Shaping a minibinder to an isochorismatase family protein

A β-strand with unpaired backbone groups and oily side chains sets a binder a double problem: it must supply hydrogen bonds in register while covering nonpolar surface that water solvates poorly. The target here, an isochorismatase family protein from Lactobacillales (possibly a single domain of it), offered such a strand among helices and loops. Nothing was measured experimentally; every structure and binding effect was a computational prediction.

Target sequence: ENTIITSPHKIFGPESNDLALQLRKNGIDTVILAGMNANLCVDSHLRELVESGFHVHVAADATGAPGQEAYDAAITNFGFVADRTMSTAEVLEEL

Starting minibinder, 78 residues: NPEKEEFERLIRTEPLVQRIREKAGGRNVEIVQVPLDRLALVIIYIPEIADQQYNAAEVLRNQILLARRFQEKVRERQ

The predicted pose of the binder on its target:
Amino acid sequence: ENTIITSPHKIFGPESNDLALQLRKNGIDTVILAGMNANLCVDSHLRELVESGFHVHVAADATGAPGQEAYDAAITNFGFVADRTMSTAEVLEEL
Amino acid sequence: NPEKEEFERLIRTEPLVQRIREKAGGRNVEIVQVPLDRLALVIIYIPEIADQQYNAAEVLRNQILLARRFQEKVRERQ
Repeated sequence: ENTIITSPHKIFGPESNDLALQLRKNGIDTVILAGMNANLCVDSHLRELVESGFHVHVAADATGAPGQEAYDAAITNFGFVADRTMSTAEVLEEL
Repeated sequence: NPEKEEFERLIRTEPLVQRIREKAGGRNVEIVQVPLDRLALVIIYIPEIADQQYNAAEVLRNQILLARRFQEKVRERQ
């Protein structure tokens, strides 16, 4: 089985759990990021991972937010912070 | 509501989703899949709000597609 379930994180970012440990232990330098909420937890994870030295690509249509306005704001911020903002189709094609 | 019906159908029928919900036990976790050298898929899972998002079914469907593809890549290496 290749799926790792991290210890619970508090709310927004992975500061308090073992995500970084799992990524480093597995020799990861690049992350495809997805999940919820795009404008909150995803945004926080993106910033913390980038600050920790990972290359992060966000699969934007695999992220969700409470309403279109929050979603659009998150996408805008991904563009400033992430290495790339991608669709799921783009990720699947490049693998 | 067709979107909500599809979301509930995915929850009911996808073994990967069922396994994640069972292991997470209602807690906020990240799901990590490592299919290739140096690359991981990280999905931020927050079960309490998962069905309340704009386009929740489409989002979940895309997450399932990513997770399945990454699992297939691991099997191809083996």

In the starting model, the binder's third strand paired with the target's backbone from Thr30 to Met36. Its second strand ran along the target's N-terminal segment, and its second helix lay against the target's Ala62 loop and C-terminal end. Each mutant was made from the best design so far and compared with it.

The first mutant combined V32Y and L41M, and the computed call was no difference. In the binder's second strand, Val32 had shared a backbone hydrogen bond with the target's Ile4; Tyr32 instead touched Leu23 and hydrogen-bonded to Asn26. In the third strand, Met41 only grazed the target's Ile32, against which Leu41 had rested. The binder also gained contact with the target's Met36 and lost it at Pro8 and His9. Gains and losses may have cancelled, and neither swap was kept.

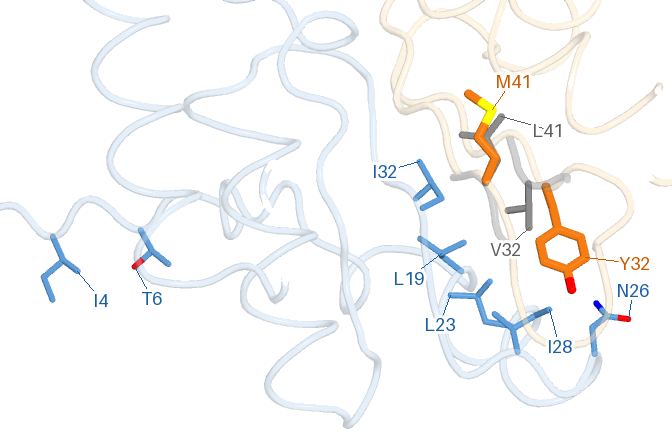
V32Y and L41M, with old side chains in gray, new ones in orange and target residues, including Leu23, Asn26 and Ile32, in blue. Dashes in these pictures mark polar contacts in a single prediction; the text counts only contacts that most of the models share.

With E58R in place, the binder appeared in the predictions to match the starting design. This swap reversed a charge in the second helix, near the target's Asp61. An arginine might have paired with that carboxylate, but it scarcely reached it, just as the glutamate had. The position seemed too peripheral for charge to matter much, and the swap was set aside.

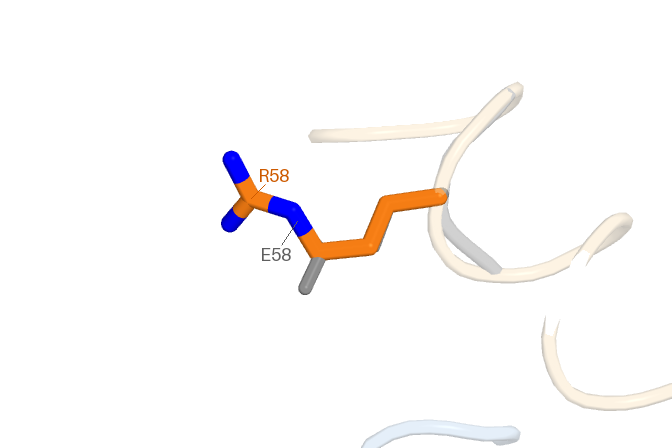
E58R, with no target residue near enough to be drawn.

Incorporating R19K and Q53E did not alter predicted affinity appreciably. In the binder's first strand, Lys19 preserved the salt bridge that Arg19 had made with the target's Glu1. In a binder loop, Glu53 kept the glutamine's contacts with the target's Met36 and Ala65, including a backbone hydrogen bond to the latter, but traded a hydrogen bond to Asn37 for contact with Pro66. Much of the chemistry survived, and the starting design remained the best so far.

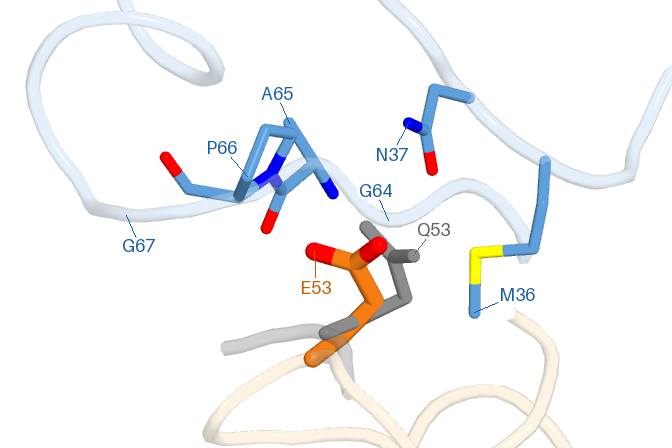
Q53E beside the target's Met36, Asn37, Ala65 and Pro66.

L36A with L66Y, compared with the best design so far, was predicted to reduce affinity. Leu36, in the binder's second strand, had brushed the target's Leu95, whereas alanine made no steady contact. In the second helix, Tyr66 kept leucine's contacts with the target's Thr88 and Val91, added Ala59, Ala62 and Leu92, and hydrogen-bonded to Thr88. However, the binder's Asn62 and Arg69 lost interactions nearby. The larger ring may have disturbed its neighbours, though either swap could have been responsible. Both were dropped.

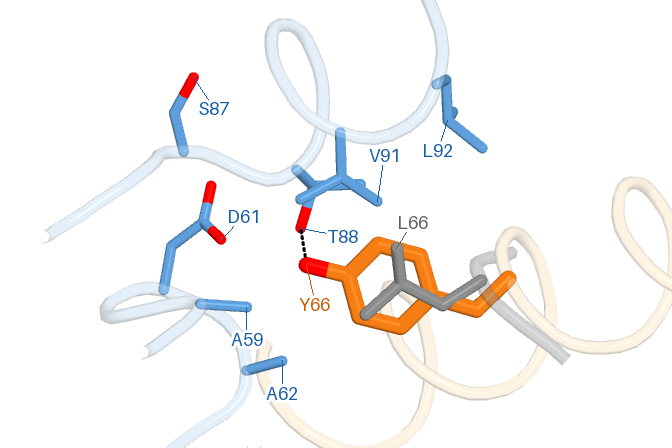
L66Y among the target's Ala59, Ala62, Thr88, Val91 and Leu92.

For Q33I, the computed call was better. Gln33, in the binder's second strand, had hydrogen-bonded to the target's Thr3. Ile33 instead lay against Leu19 and Gln22 on a target helix and made a backbone hydrogen bond with Ile4. The binder lost its hold on the target's Pro8 and His9 but gained contacts at Asn26 and Met36. Isoleucine is both nonpolar and well suited to β-strands, so it plausibly helped this strand cover the helix's leucine. This mutant became the best design so far.

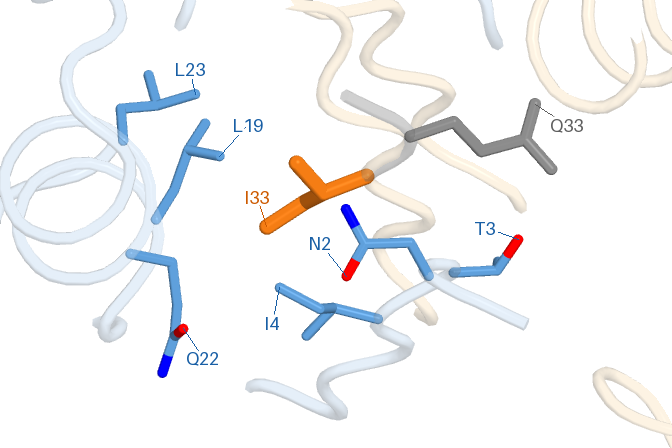
Q33I with the target's Thr3, Ile4, Leu19 and Gln22.

With I46V and Q71Y in place, the binder appeared in the predictions to underperform the Q33I design. Val46, in the loop after the third strand, still touched the target's Met36. In the second helix, Gln71 had hydrogen-bonded to the target's Glu1 and Thr3, while Tyr71 found no steady partner. The binder's Pro35 also lost contact with the target's Asn26. The missing hydrogen bonds offered one explanation, but the smaller valine could also have contributed. Neither swap was retained.

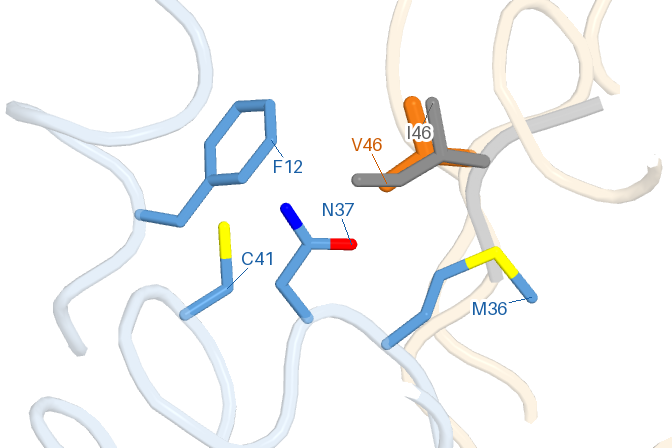
I46V near the target's Phe12, Met36, Asn37 and Cys41.

Incorporating E14D and P35F boosted predicted affinity. Binder position 14 sat in a loop and made no steady target contact with either acid. In the second strand, Pro35 had touched only the target's Asn26, whereas Phe35 spread across Gln22, Leu23, Asn26 and Ile28. An aromatic ring can cover both aliphatic side chains and the methylene groups of polar ones, which suited this mixed patch. Phenylalanine was the likelier cause, although it was not tested alone. Both swaps were carried forward.

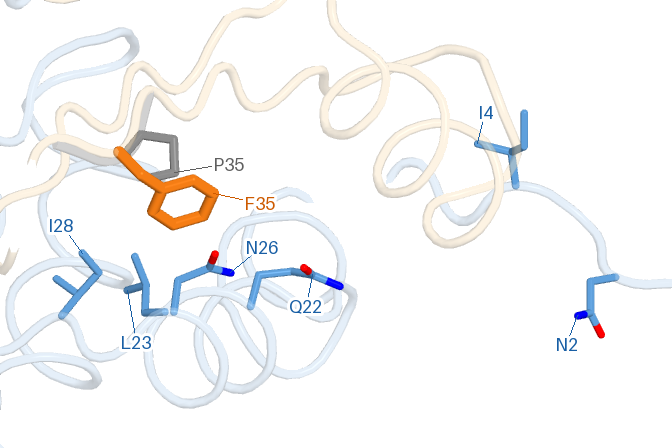
P35F against the target's Gln22, Leu23, Asn26 and Ile28.

L36N, compared with the best design so far, was predicted to reduce affinity. The binder's Leu36 had made only glancing contact with the target's Leu95, and Asn36 made equally faint contact with Ile28. Along the same strand, however, Ile31, Ile33 and Phe35 lost contact with the target's Asn17, Leu19 and Gln22, respectively, while other binder residues picked up Ile5 and Pro8. Leucine may have helped to position the strand, an idea also compatible with the earlier mutant containing L36A. It stayed.

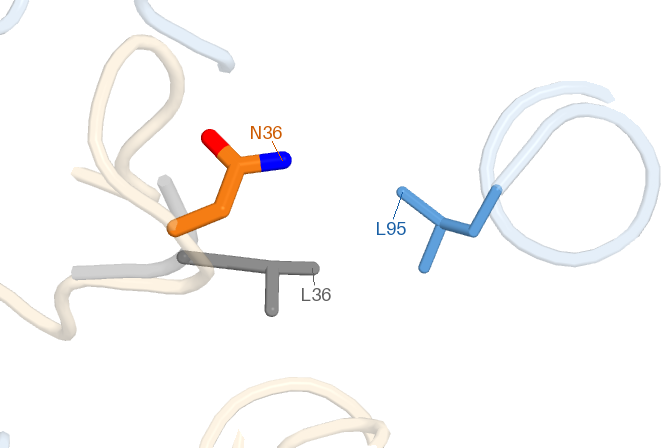
L36N near the target's Leu95.

For I44R with I49A, the computed call was worse. Ile44, in the binder's third strand, had nestled among the target's Leu33, Cys41, Val42 and His45. Arg44 preserved the backbone pairing and reached the backbone of the target's Ile11, but of that cluster it retained only Cys41. Loop residue 49 was marginal to the interface as either isoleucine or alanine. Putting a charge into a largely nonpolar hollow was the probable cost, though the swaps were not separated. Both were discarded.

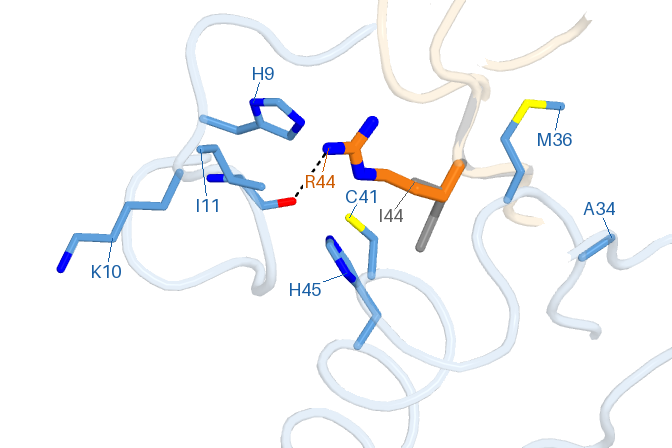
I44R with the target's Ile11, Ala34, Met36, Cys41 and His45.

With I46L and F70K in place, the binder appeared in the predictions to bind less well than the best design so far. The binder's Leu46 maintained the loop's contact with the target's Met36. In the second helix, Phe70 had covered the target's Ile32 and Leu95, but Lys70 held no steady contact. The pose shifted, and the binder's Phe35 lost the target's Gln22 and Leu23. Removing an aromatic anchor could explain that movement, although a contribution from I46L could not be excluded. The pair was not kept.

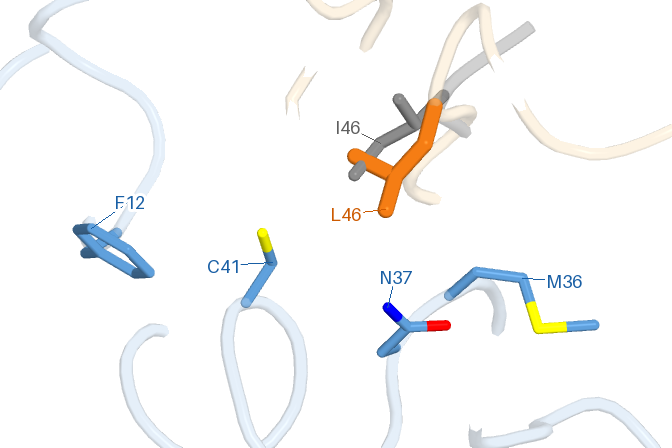
I46L beside the target's Phe12, Met36, Asn37 and Cys41.

Incorporating G25Q left predicted affinity about the same. Neither glycine nor glutamine at this binder loop position made steady contact with the target. The loop apparently tolerated a side chain without benefiting from it, and Gly25 remained.

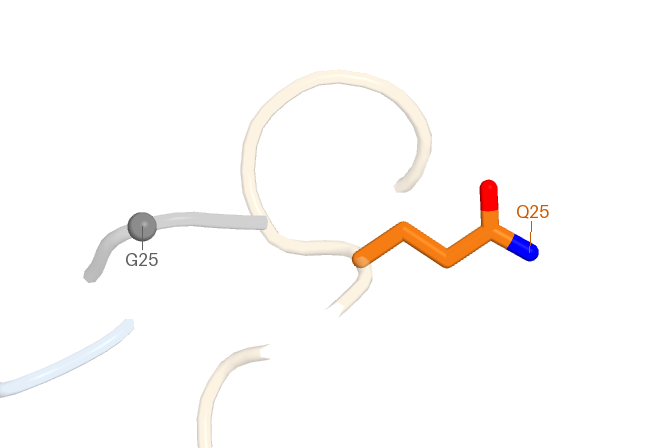
G25Q, with the old binder laid onto the new pose and no target residue close enough to draw.

I43V, compared with the best design so far, was predicted to preserve affinity. Both side chains, in the binder's third strand, rested against the target's Ala34. Valine is β-branched like isoleucine, and the carbon it lacks seemed unnecessary here. With no clear gain, Ile43 was retained.

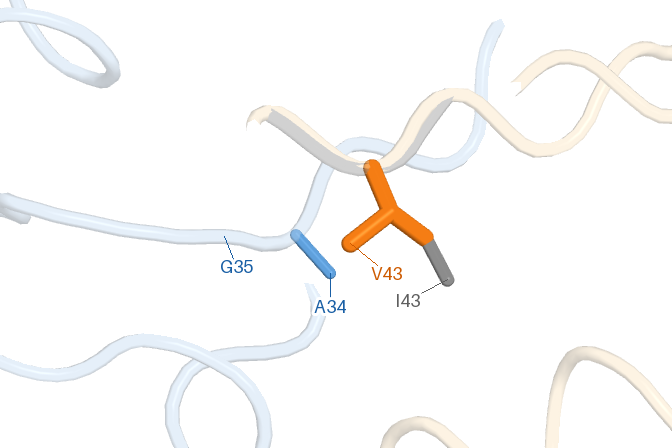
I43V next to the target's Ala34 and Gly35.

For I33P with R69K, the computed call was worse. Pro33 lost the isoleucine's contact with the target's Leu19, and the binder's Ile31 lost Asn17. Proline lacks a backbone NH and often distorts strands. In the binder's second helix, Lys69 still touched the target's Leu92 and Leu95 but lacked the arginine's hydrogen bond to the Leu92 backbone. Either loss might have mattered, and both swaps were rejected.

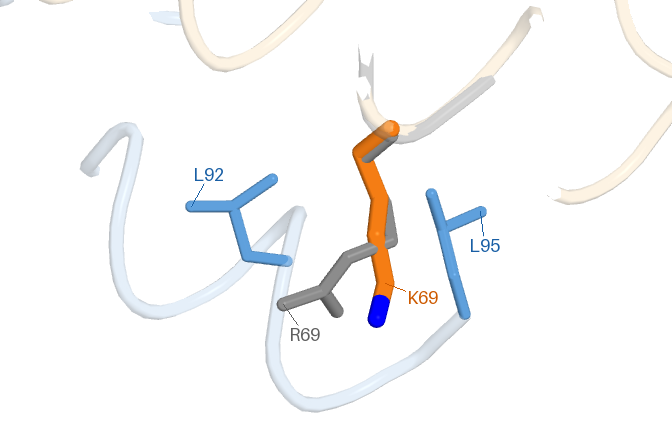
R69K beside the target's Leu92 and Leu95.

With L39N and N62H in place, the binder appeared in the predictions to underperform the best design so far. Leu39, in its third strand, had lain against the target's Thr30 and Ile32; the polar Asn39 only skimmed that surface. In the second helix, His62 reproduced the asparagine's contacts, including the hydrogen bond to the backbone of the target's Asp61. The binder's Arg69 also lost interactions with the target's C-terminal end. Poorer nonpolar cover at position 39 seemed the likelier cause, but was not isolated. Neither swap was kept.

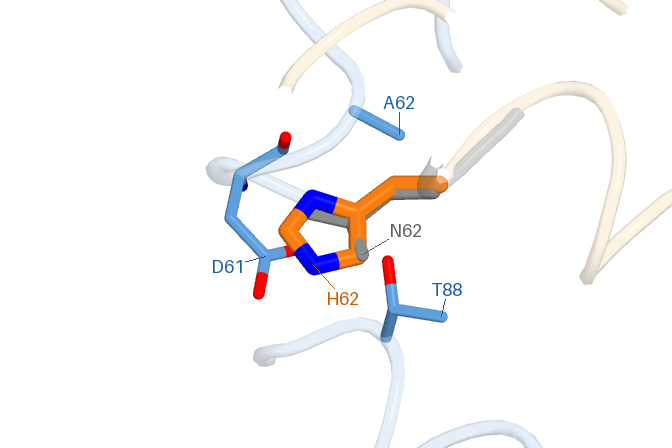
N62H with the target's Asp61, Ala62 and Thr88.

Incorporating A24M and R38N raised predicted affinity. Ala24, in the binder's first strand, had made no steady target contact. The longer, flexible Met24 reached the target's Ile11, Phe12 and Cys41, while the binder's Ile44 gave up its contact with Cys41. In the loop before the third strand, Asn38 preserved backbone pairing with the target's Asp29 and Thr30, and replaced the arginine's salt bridge to Asp29 with a hydrogen bond. The newly covered nonpolar patch was a plausible source of the gain, though the credit belonged to the pair. Both were carried forward.

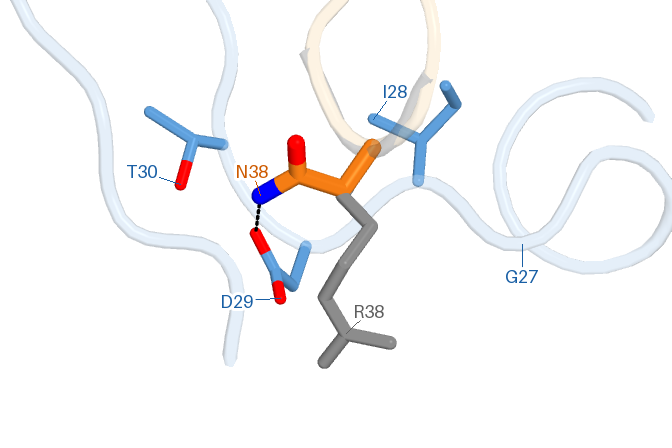
R38N beside the target's Gly27, Ile28, Asp29 and Thr30.

I31N with L39W, compared with the best design so far, was predicted to reduce affinity sharply. Ile31, in the binder's second strand, had rested against the target's Asn17 and Leu19; Asn31 instead paired with the backbone of Thr6. The binder's Ile20 and Glu22 also lost their contacts with the target's Asn17 to Leu19 stretch. Trp39 kept the leucine's contacts with the target's Thr30 and Ile32 and added Leu95. Uncovering Leu19 probably hurt, although the bulky tryptophan might also have strained the fit. Both swaps were dropped.

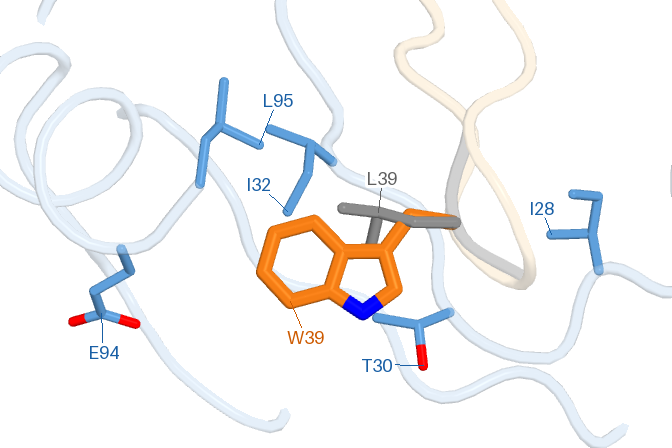
L39W among the target's Ile28, Thr30, Ile32, Glu94 and Leu95.

The best design overall carried E14D, A24M, Q33I, P35F and R38N. It was predicted to bind far better than the starting design, with a confidently modelled interface.

Final sequence: NPEKEEFERLIRTDPLVQRIREKMGGRNVEIVIVFLDNLALVIIYIPEIADQQYNAAEVLRNQILLARRFQEKVRERQ

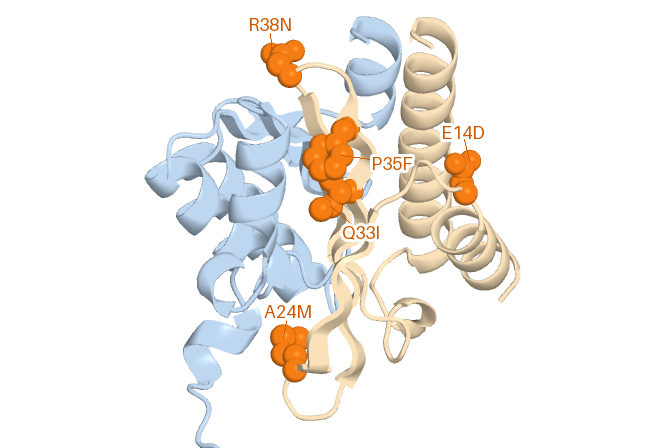
The final complex, with the target in pale blue, the binder in pale orange and side chains that differ from the start as orange spheres.

For this target, the predictions favored a paired strand with nonpolar cover on either side. Binder residues 38, 40, 42 and 44 supplied backbone hydrogen bonds along the target's Asp29 to Met36. Around them, the preferred binder had isoleucines at 31 and 33 over the target's Leu19, an aromatic ring at 35 over Leu23 and Ile28, and methionine at 24 reaching Ile11 and Phe12. It kept Ile44 against the target's Val42 and His45, Leu39 and Phe70 against Ile32, and Leu66 against Thr88 and Val91. Polar binder side chains served at the margins, with Asn38 hydrogen-bonding to the target's Asp29 and Asn62 and Arg69 to its backbone.

The predictions disfavored asparagine in place of the binder's Leu36. Less certainly, because the swaps came in pairs, they argued against polar or charged residues at binder positions 31, 39, 44 and 70, proline at 33, and tyrosine at 66 or 71. Extra contacts alone were no guarantee of a predicted gain, particularly when neighbouring ones were lost.